# Mutating an antibody Fv against a bacterial DUF3800 domain-containing protein

Target sequence: MLYLYLDESGDLGFDFVNKKPSNFFTVTILALMGSAANRSLINSVKNTIKRKLNKKSDMMELKGSKTSLGVLKYFYSQCKGIEFDIYSLTLNKKRLYAHLTKDKERVYNYVVRLAMDKIPLEAAHSRIYLVVDKSKARPEIAEFNSYIMRELKGRIDPKIPVDIYHYLSHESLGLQAVDIFCWGIFRKYEKRDMEWFNVFWKEKVRYDSVYLP

Starting Fv, numbered sequentially along each chain (H: heavy, L: light; target residues take no prefix): VH: DVQLQESGPSLVKPSQTLSLTCSVTGDTSSYYEWSWIRKFPGNRLEYMGFVYLSVFAKYNPSLKSRISITRDTSKNQYYLDLNSVTTEDTATYYCANDYLDYWGQGTLVTVSA VL: DIVLTQSPATLSVTPGNSVSLSCRASQSVGTKIHWYQQKSHESPRLLIKYRSFLESGIPSRFSGSGSGTDFTLSINSVETEDFGMYFCQQSDSLLATFGGGTKLEIK

Here is the predicted structure of the unmutated complex.
């Protein structure tokens, strides 16, 4: 069974004149093979929450934007022995036309497709689970699922089932795992800050690129 | 299923702009990229580029600033503009979908003085 | 740019015989090689996607194989309707590229 956890960092705002949107938009996919690896990743998130975030509020969640480099280092120490790979694509938003508000969900879907294009799905021989951070209304979820399913089914043995789930981050510890990695990659592009990226990239990042450089 | 049809002039003079339209009918809800491809005399295929919705386009570097691919969402049409044509731009021009599994019938464009 | 080199440029065959058409990529494209047939006065027709997946409605005498940079389209027991041009295409980059083609003609 192949588990794919998908998260994003940055925003899809394009009004650079009147607002302060991010310059980049990063999509990150964490890929794991097998239920044992997935269970180990989930346990690594639980251990990190318990040991490093302490029970100080009702927010018991691992989030890159709300945590420290020290927490990332601890989390990675818990999961670095697990077999997983990270695939990331970052959109340079300043290369797009302004006023893309009607199409920003489709821009999201395209960046996800480009990131998924680099995952070696053609070698898959078991069920694929894709877990996505829920940020879309129901019609947009249907369009995302149809678009991404067409990409996945075009590349794999048609007998392999594919499931797509949309969860809030507090509903999936796997989404919390990909969130902190996605934040580390986003910081490299948006803040030119390599400290977070350097913790995990050598062993875990299989693809990291900019679209529209 | 989708159906694509190219339309435009069959004869263009050197230094002018070649302008073609791709009209798309059928269920387009699953297709967000539309491509232009040309076949030269001698059977060589060249991928010219694509447009993704009305958001961005990407072009073959060999065509650089001469090419523009655009979309009119209200008409379900996609356009090719190729500036400063020469006789070397004589080809059959095709539009196609994102996976290149649906193609128009092609239109022959001759560039001659 | 990813360059695709097809060989031979022309292949003459007697119907009933089997043939293999070669496509070599200038760099690894994984399995992102697709094969097209184009007959006179027709648009290209997709035969095989992602190296080895036969497109719906294409006869089973067509098959694709290969690895790394070397890919092969095989036609078992060529039929008269199979004569025409054959192209490979890569989709590993956002901008597709095509091979130069192989003309399959009757001997």
């Amino acid at each position: 069974m192949l588990y794919l956890y998908l998260d994003e960092s940055g925003d899809l705002g394009f009004d650079f004149v009147n607002k302060k949107p991010s310059n980049f938009f990063t999509v990150t996919i964490l890929a794991l093979m097998g239920s044992a690896a997935n269970r180990s990743l989930i346990n690594s998130v639980k251990n990190t929450i318990k040991r490093k975030l302490n029970k100080k509020s009702d927010m018991m969640e691992l989030k890159g934007s709300k945590t420290s480099l020290g927490v990332l280092k601890y989390f990675y120490s818990q999961c670095k022995g697990i077999e997983f790979d990270i695939y990331s694509l970052t959109l340079n938003k300043k290369r797009l036309y302004a006023h893309l508000t009607k199409d920003k969900e489709r821009v999201y879907n395209y960046v996800v497709r480009l990131a998924m294009d680099k995952i070696p799905l053609e070698a898959a021989h078991s069920r694929i689970y894709l877990v996505v951070d829920k940020s879309k209304a129901r019609p947009e979820i249907a369009e995302f699922n149809s678009y991404i399913m067409r990409e996945l089914k075009g590349r794999i043995d048609p007998k392999i089932p594919v499931d797509i789930y949309h969860y809030l981050s507090h509903e999936s510890l796997g989404l919390q795992a990909v969130d902190i990695f996605c934040w580390g990659i986003f910081r490299k592009y948006e803040k030119r800050d390599m400290e977070w990226f350097n913790v995990f990239w050598k062993e875990k990042v299989r693809y990291d690129s900019v679209y529209l450089p | 299923d989708v159906q694509l049809q190219e339309s435009g002039p069959s004869l263009v003079k050197p230094s002018q702009t070649l302008s073609l339209t791709c009209s798309v009918t059928g269920d387009t809800s699953s297709y967000y990229e539309w491509s232009w491809i040309r076949k030269f005399p001698g059977n060589r295929l060249e991928y010219m580029g694509f447009v993704y919705l009305s958001v961005f386009a990407k072009y073959n570097p060999s065509l650089k600033s001469r090419i523009s691919i655009t979309r009119d969402t209200s008409k379900n049409q996609y356009y090719l503009d190729l500036n400063s044509v020469t006789t070397e731009d004589t080809a059959t021009y095709y539009c196609a979908n994102d996976y290149l599994d649906y193609w128009g019938q092609g239109t022959l464009v001759t560039v001659s003085a | 740019d990813i360059v695709l080199t097809q060989s031979p440029a022309t292949l003459s065959v007697t119907p009933g015989n089997s043939v293999s058409l070669s496509c070599r990529a200038s760099q690894s494209v994984g399995t992102k090689i697709h094969w097209y047939q184009q007959k006179s006065h027709e648009s290209p027709r997709l035969l095989i996607k992602y190296r080895s997946f036969l497109e719906s409605g294409i006869p089973s005498r067509f098959s694709g194989s290969g690895s790394g940079t070397d890919f092969t389209l095989s036609i078992n027991s060529v039929e008269t309707e199979d004569f025409g041009m054959y192209f490979c295409q890569q989709s590993d980059s956002l901008l597709a590229t095509f091979g130069g083609g192989t003309k399959l003609e009757i001997k």

All structures and changes in binding described here were predicted by computation, and none was checked by experiment.

## Step 1: H:L53Y and L:F53R

The mutations H:L53Y in CDR-H2 and L:F53R in CDR-L2 together scored above the starting design. L:F53 had rested against the loop residues I156 and D157. The arginine kept the contact with I156 and added hydrogen bonds to the backbone of R155 and I156. Where a helix gives way to a loop, backbone carbonyls are often free to accept such bonds, which phenylalanine cannot offer.

H:L53 had touched D103 and R106, whereas the tyrosine lay against R106 alone. Nearby, H:Y32 exchanged E143 for R150, H:Y52 reached Y147, and H:V55 lost V107. The new hydrogen bonds were a plausible source of the gain, although neither mutation was tested alone. This variant became the current lead.

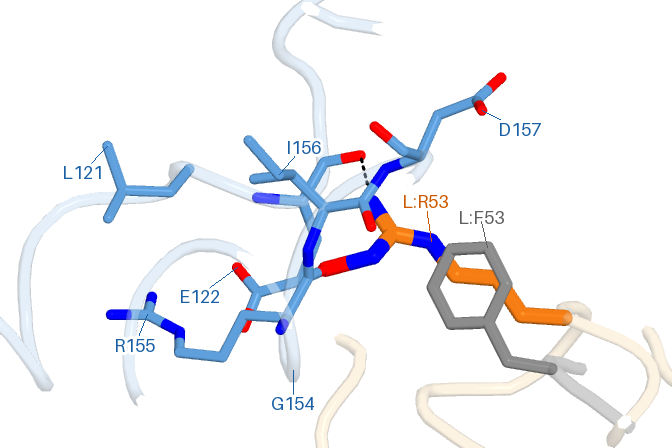
L:F53R beside target residues G154, R155, I156 and D157, with the old side chain in gray, the new one in orange and the target in blue. These views use one predicted model apiece and draw its polar contacts as dashes; the text goes by what most predictions agree on, which may be fewer bonds.

## Step 2: H:Y53H and L:K32N

Combining H:Y53H with L:K32N, in CDR-L1, gave a design that scored far below the current lead. The histidine still lay against R106, so the clearer change was in the light chain. L:K32 had donated a hydrogen bond to the backbone of D117, but the shorter asparagine only grazed E122. The salt bridge from L:D92 to K118 also disappeared, as did the contact between H:Y31 and R150.

Removing the lysine ended its close approach to the like-charged K118, yet the lost polar contacts probably mattered more. The smaller ring at H:53 may also have contributed. Both mutations were discarded.

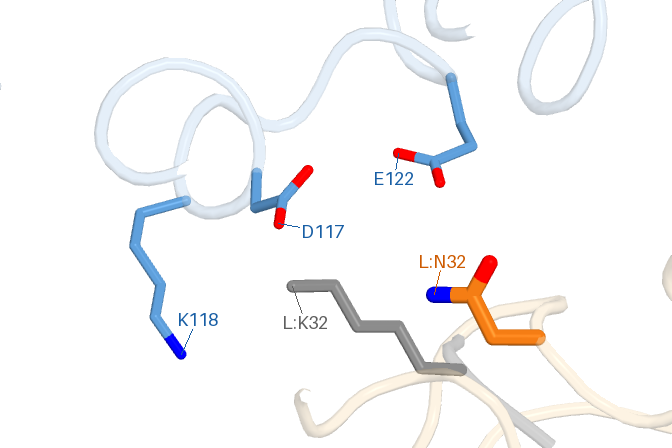
L:K32N with target residues D117, K118 and E122.

## Step 3: H:Y32F and H:Y52R

With H:Y32F in CDR-H1 and H:Y52R in CDR-H2, the Fv scored far below the current lead. It could not be placed reliably on the target, so only the old contacts offered clues. H:Y32 had leaned on Y147 and R150. H:Y52 had nestled against R106, Y110 and Y147 while hydrogen bonding to the backbone of R106.

Phenylalanine removes only a hydroxyl group. Arginine replaces the whole ring and, here, would bring a positive charge next to R106, making it the likelier cause. The pair was dropped.

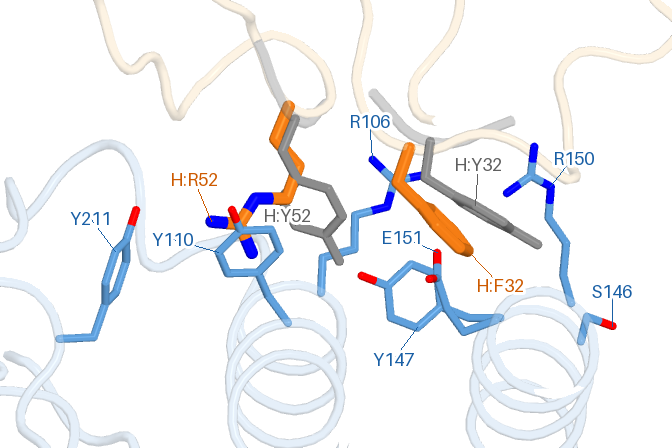
H:Y52R and H:Y32F, overlaid on the earlier design's pose, near R106, Y110, Y147 and R150.

## Step 4: H:Y32E and L:Y50D

A variant carrying H:Y32E and the CDR-L2 mutation L:Y50D also scored far below the current lead. Its binding mode was too uncertain to interpret. In the lead, H:Y32 covered Y147 and R150, and L:Y50 lay against E122 and R155.

An acid might seem a natural partner for either arginine. However, each mutation gave up a broad aromatic surface, and the new negative charges could have fallen near E151 and E122. Either effect might explain the result, and neither mutation was kept.

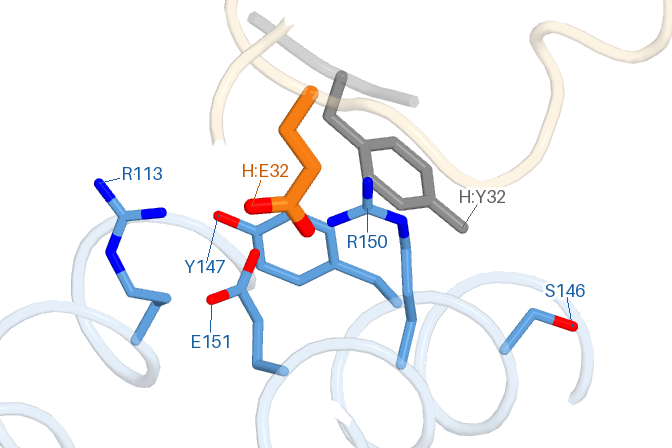
H:Y32E, overlaid on the earlier design's pose, among R113, Y147, R150 and E151.

## Step 5: H:S30N and H:V55I

The pair H:S30N, in CDR-H1, and H:V55I, in CDR-H2, scored above the current lead. Asparagine preserved the hydrogen bond from the H:30 backbone to R150 and also settled against that arginine.

The larger change was at H:55. Valine had reached only D103, whereas isoleucine, one carbon larger, touched L100, D103, R106 and V107. It appeared to fill a partly hydrophobic hollow that valine left open. Both mutations were carried forward in the new lead.

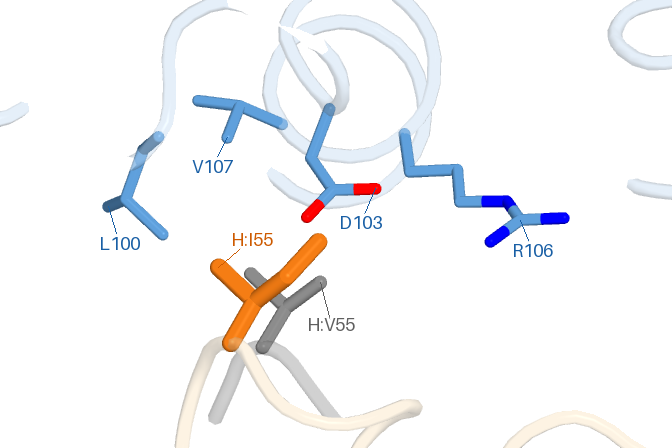
H:V55I with L100, D103, R106 and V107.

## Step 6: H:I55V and L:Y50L

Reverting with H:I55V while adding L:Y50L produced a variant that scored below the current lead. Valine again touched only D103, giving up L100, R106 and V107. Leucine at L:50 kept the tyrosine's contact with R155 but lost G154.

A new hydrogen bond from H:Y99 to R150 evidently did not compensate. The result fitted the idea that isoleucine filled its site better, though the light-chain mutation could have shared the blame. The lead was unchanged.

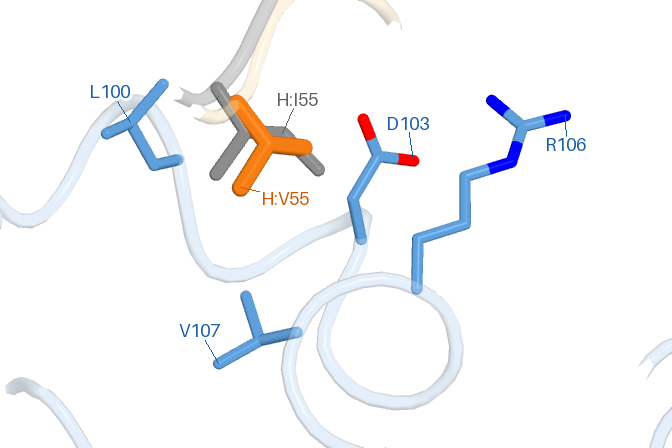
H:I55V with L100, D103, R106 and V107.

## Step 7: H:I55K and H:F56I

The adjacent CDR-H2 mutations H:I55K and H:F56I scored far below the current lead. No dependable model of the complex emerged. The original residues had covered a largely hydrophobic patch, with H:I55 against L100 and V107, and H:F56 among L91, L96, V107, Y110, Y211 and L212.

Lysine would put a charge into this patch, close to R106, and isoleucine probably could not span the site as the phenyl ring had. Both were rejected.

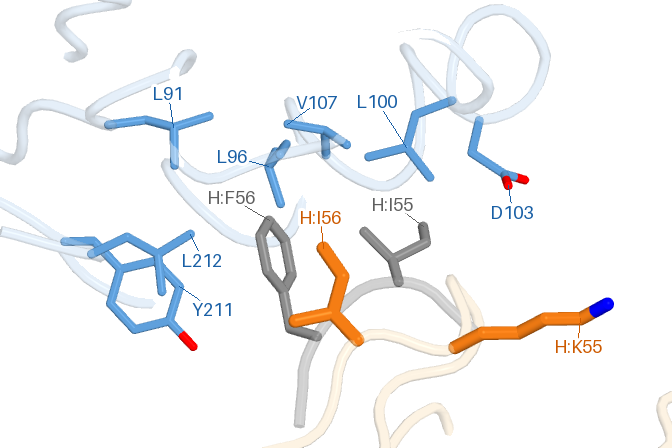
H:F56I and H:I55K, overlaid on the earlier design's pose, near L96, L100, V107, Y211 and L212.

## Step 8: H:Y53F and H:I55R

When H:Y53F was paired with H:I55R, the design scored far below the current lead. Once more, its position on the target was uncertain. Phenylalanine retained the ring that had lain against R106, although the missing hydroxyl could have mattered.

Arginine was the more drastic substitution, and the second positive residue at H:55 to accompany such a result. The nearby acid D103 apparently did not make this site hospitable to a long, charged side chain. The lead stayed as it was.

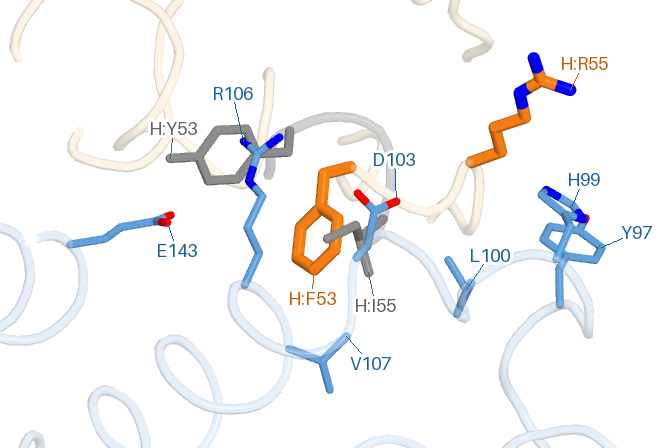
H:Y53F and H:I55R with L100, D103, R106 and V107.

## Step 9: H:Y99F and L:Y50N

H:Y99F in CDR-H3, together with L:Y50N, scored about level with the current lead. Phenylalanine held the tyrosine's contact with R150 and added G154, suggesting that the hydroxyl was dispensable. At L:50, asparagine traded the ring's contacts with G154 and R155 for a hydrogen bond to the G154 backbone. Meanwhile, L:R53 lost its bond to the backbone of R155.

Gains and losses may have cancelled, and the variant was not adopted. It did indicate that L:50 need not be aromatic.

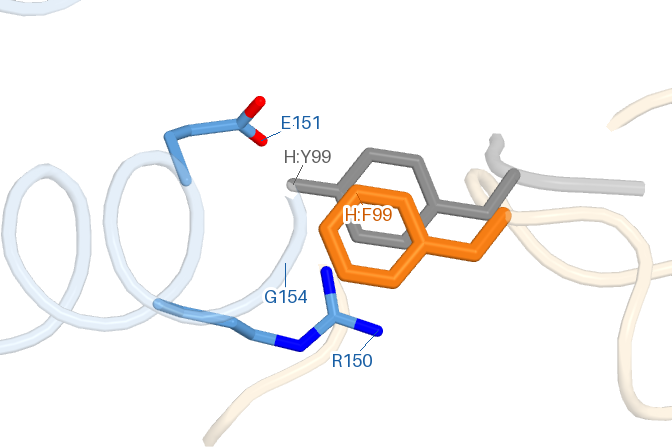
H:Y99F with R150, E151 and G154.

## Step 10: H:Y32F and H:D98S

The combination of H:Y32F and the CDR-H3 mutation H:D98S scored neither above nor below the current lead. Phenylalanine kept Y147 but lost R150. Serine gave up the aspartate's salt bridge to R150 and found no lasting partner, while L:Y50 gained a contact with E122.

The salt bridge may have been worth little because H:D98 also lay near the like-charged E151 in some models. Tolerance of H:Y32F here strengthened the suspicion that H:Y52R had caused the drop in step 3. Neither mutation was retained.

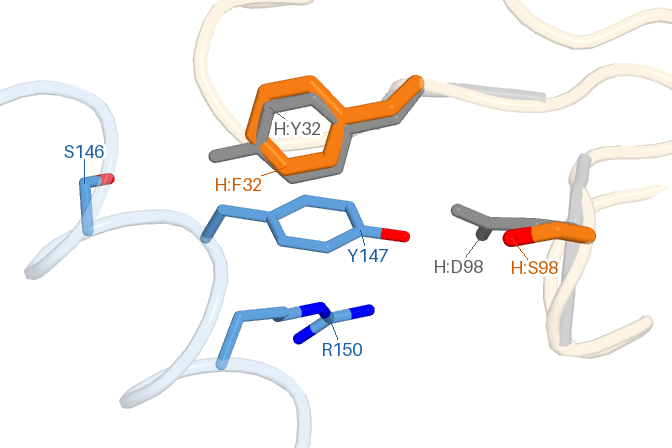
H:Y32F and H:D98S with S146, Y147 and R150.

## Step 11: H:Y31D and H:I55F

Introducing H:Y31D in CDR-H1 alongside H:I55F yielded a design that scored below the current lead. At H:31, both tyrosine and aspartate merely brushed R150, and no salt bridge formed. Phenylalanine at H:55 touched the same residues as isoleucine had, and H:Y32 gained a hydrogen bond to S146.

These contacts did not explain the decline. The flat ring may have fitted less well, or the aspartate may have been unfavorable. The lead was kept.

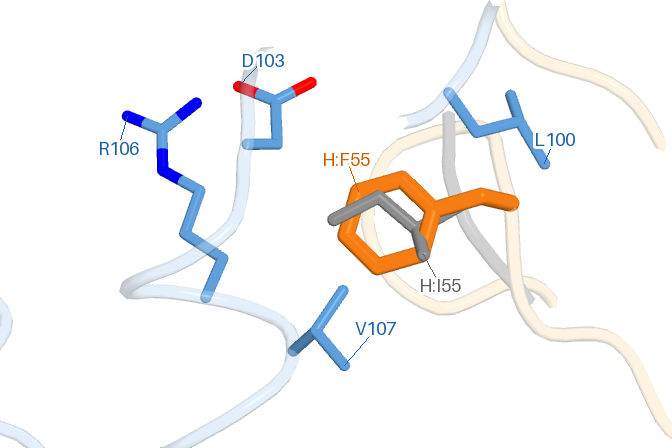
H:I55F with L100, D103, R106 and V107.

## Step 12: H:N30I and H:Y53L

H:N30I with the reversion H:Y53L scored below the current lead. Each new residue preserved its predecessor's contacts, H:I30 with R150 and H:L53 with R106.

The differences lay among their neighbors. H:Y32 gained R106 and a hydrogen bond to E143, while H:Y52 lost Y147, H:I55 lost R106, and H:F56 lost V107. This partly undid the rearrangement of step 1, suggesting that tyrosine at H:53 helped to seat CDR-H2. An effect of H:N30I could not be excluded, and both mutations were set aside.

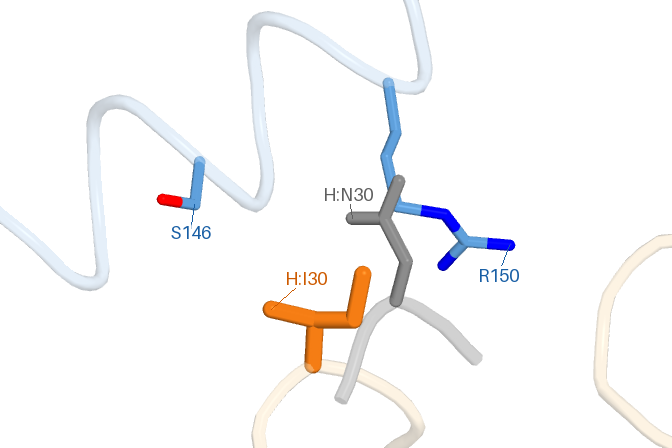
H:N30I with S146 and R150.

## Step 13: H:N30S and H:Y99W

The variant with H:N30S and H:Y99W scored above the current lead. Serine gave up the asparagine's snug contact with R150 but kept the backbone hydrogen bond, which had persisted with every residue tried there.

Tryptophan extended the tyrosine's contact from R150 to G154. Glycine has no side chain, so it leaves room for a broad ring to lie close to the helix. Phenylalanine had also reached G154 in step 9, so any advantage of tryptophan may have come from its larger surface. Its contribution was not isolated, and both mutations passed into the new lead.

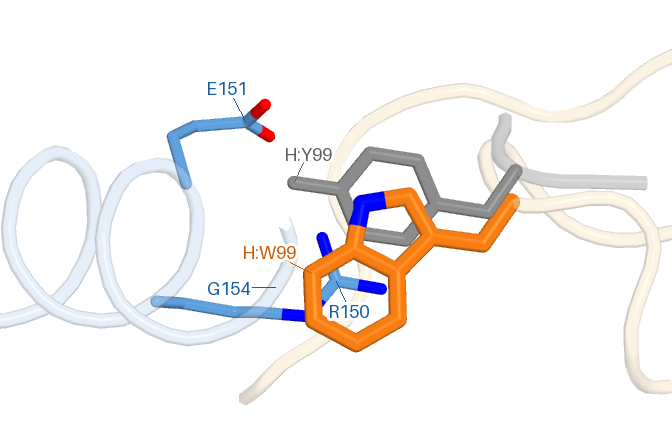
H:Y99W with R150, E151 and G154.

## Step 14: H:F56R and H:D98S

Together, H:F56R and H:D98S scored far below the current lead. The complex could not be modelled with confidence. H:F56 had sat among L96, V107, Y110, Y211 and L212, and H:D98 had paired with R150 while lying close to E151.

Because H:D98S had been tolerated in step 10, the arginine was the probable cause, as it would force a charge into a hydrophobic pocket. The pair was discarded.

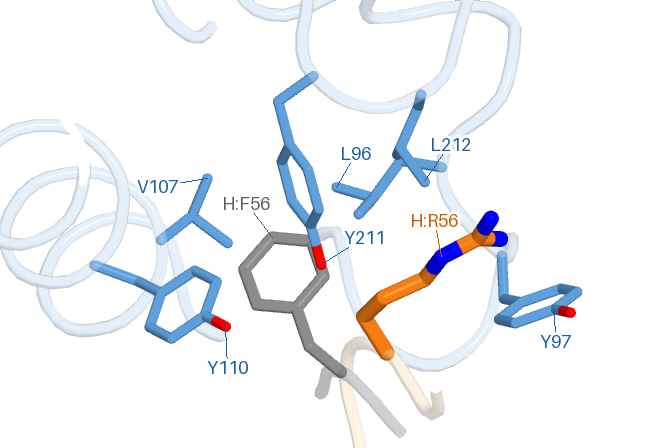
H:F56R with L96, V107, Y110, Y211 and L212.

## The resulting design

The lead from step 13 was the best overall. It scored far above the starting design, and its interface was predicted with confidence. It carried H:L53Y, H:V55I, H:Y99W and L:F53R, with H:30 back at its original serine.

Its sequence: VH: DVQLQESGPSLVKPSQTLSLTCSVTGDTSSYYEWSWIRKFPGNRLEYMGFVYYSIFAKYNPSLKSRISITRDTSKNQYYLDLNSVTTEDTATYYCANDWLDYWGQGTLVTVSA VL: DIVLTQSPATLSVTPGNSVSLSCRASQSVGTKIHWYQQKSHESPRLLIKYRSRLESGIPSRFSGSGSGTDFTLSINSVETEDFGMYFCQQSDSLLATFGGGTKLEIK

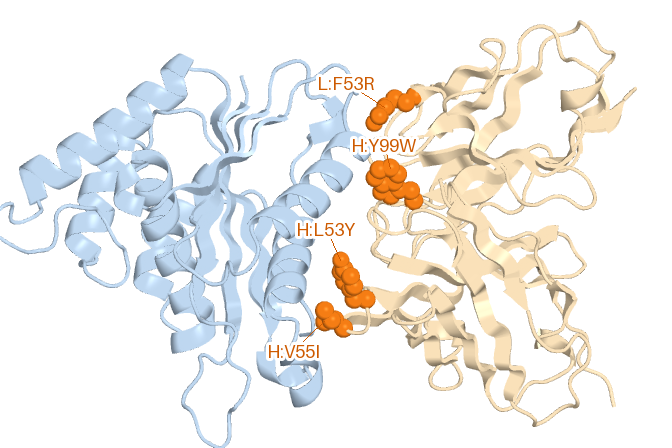
The whole complex, with the target in pale blue, the Fv in pale orange and the side chains that differ from the start as orange spheres.

## What this target wants from a binder

Since mutations came in pairs, each preference remains an inference. The predictions favor a hydrophobic and aromatic CDR-H2: isoleucine at H:55 beside V107, phenylalanine at H:56 in the pocket around L96, Y110 and Y211, and tyrosines at H:52 and H:53 against R106. Around Y147, R150 and G154, they favor aromatic rings, with tyrosine or phenylalanine at H:32 and tryptophan at H:99. The H:D98 salt bridge appeared optional, and H:E33, which paired with R113, was never varied.

On the light chain, the predictions favor long hydrogen-bond donors that reach the target's backbone: arginine at L:53 for G154 to I156, and lysine at L:32 for D117. L:50 accepted either tyrosine or asparagine.

The changes to avoid are positive charges at H:52, H:55 or H:56, smaller side chains at H:55, H:56 or L:32, and acids in place of the tyrosines at H:31, H:32 and L:50. Each appeared only in variants with weaker predicted binding.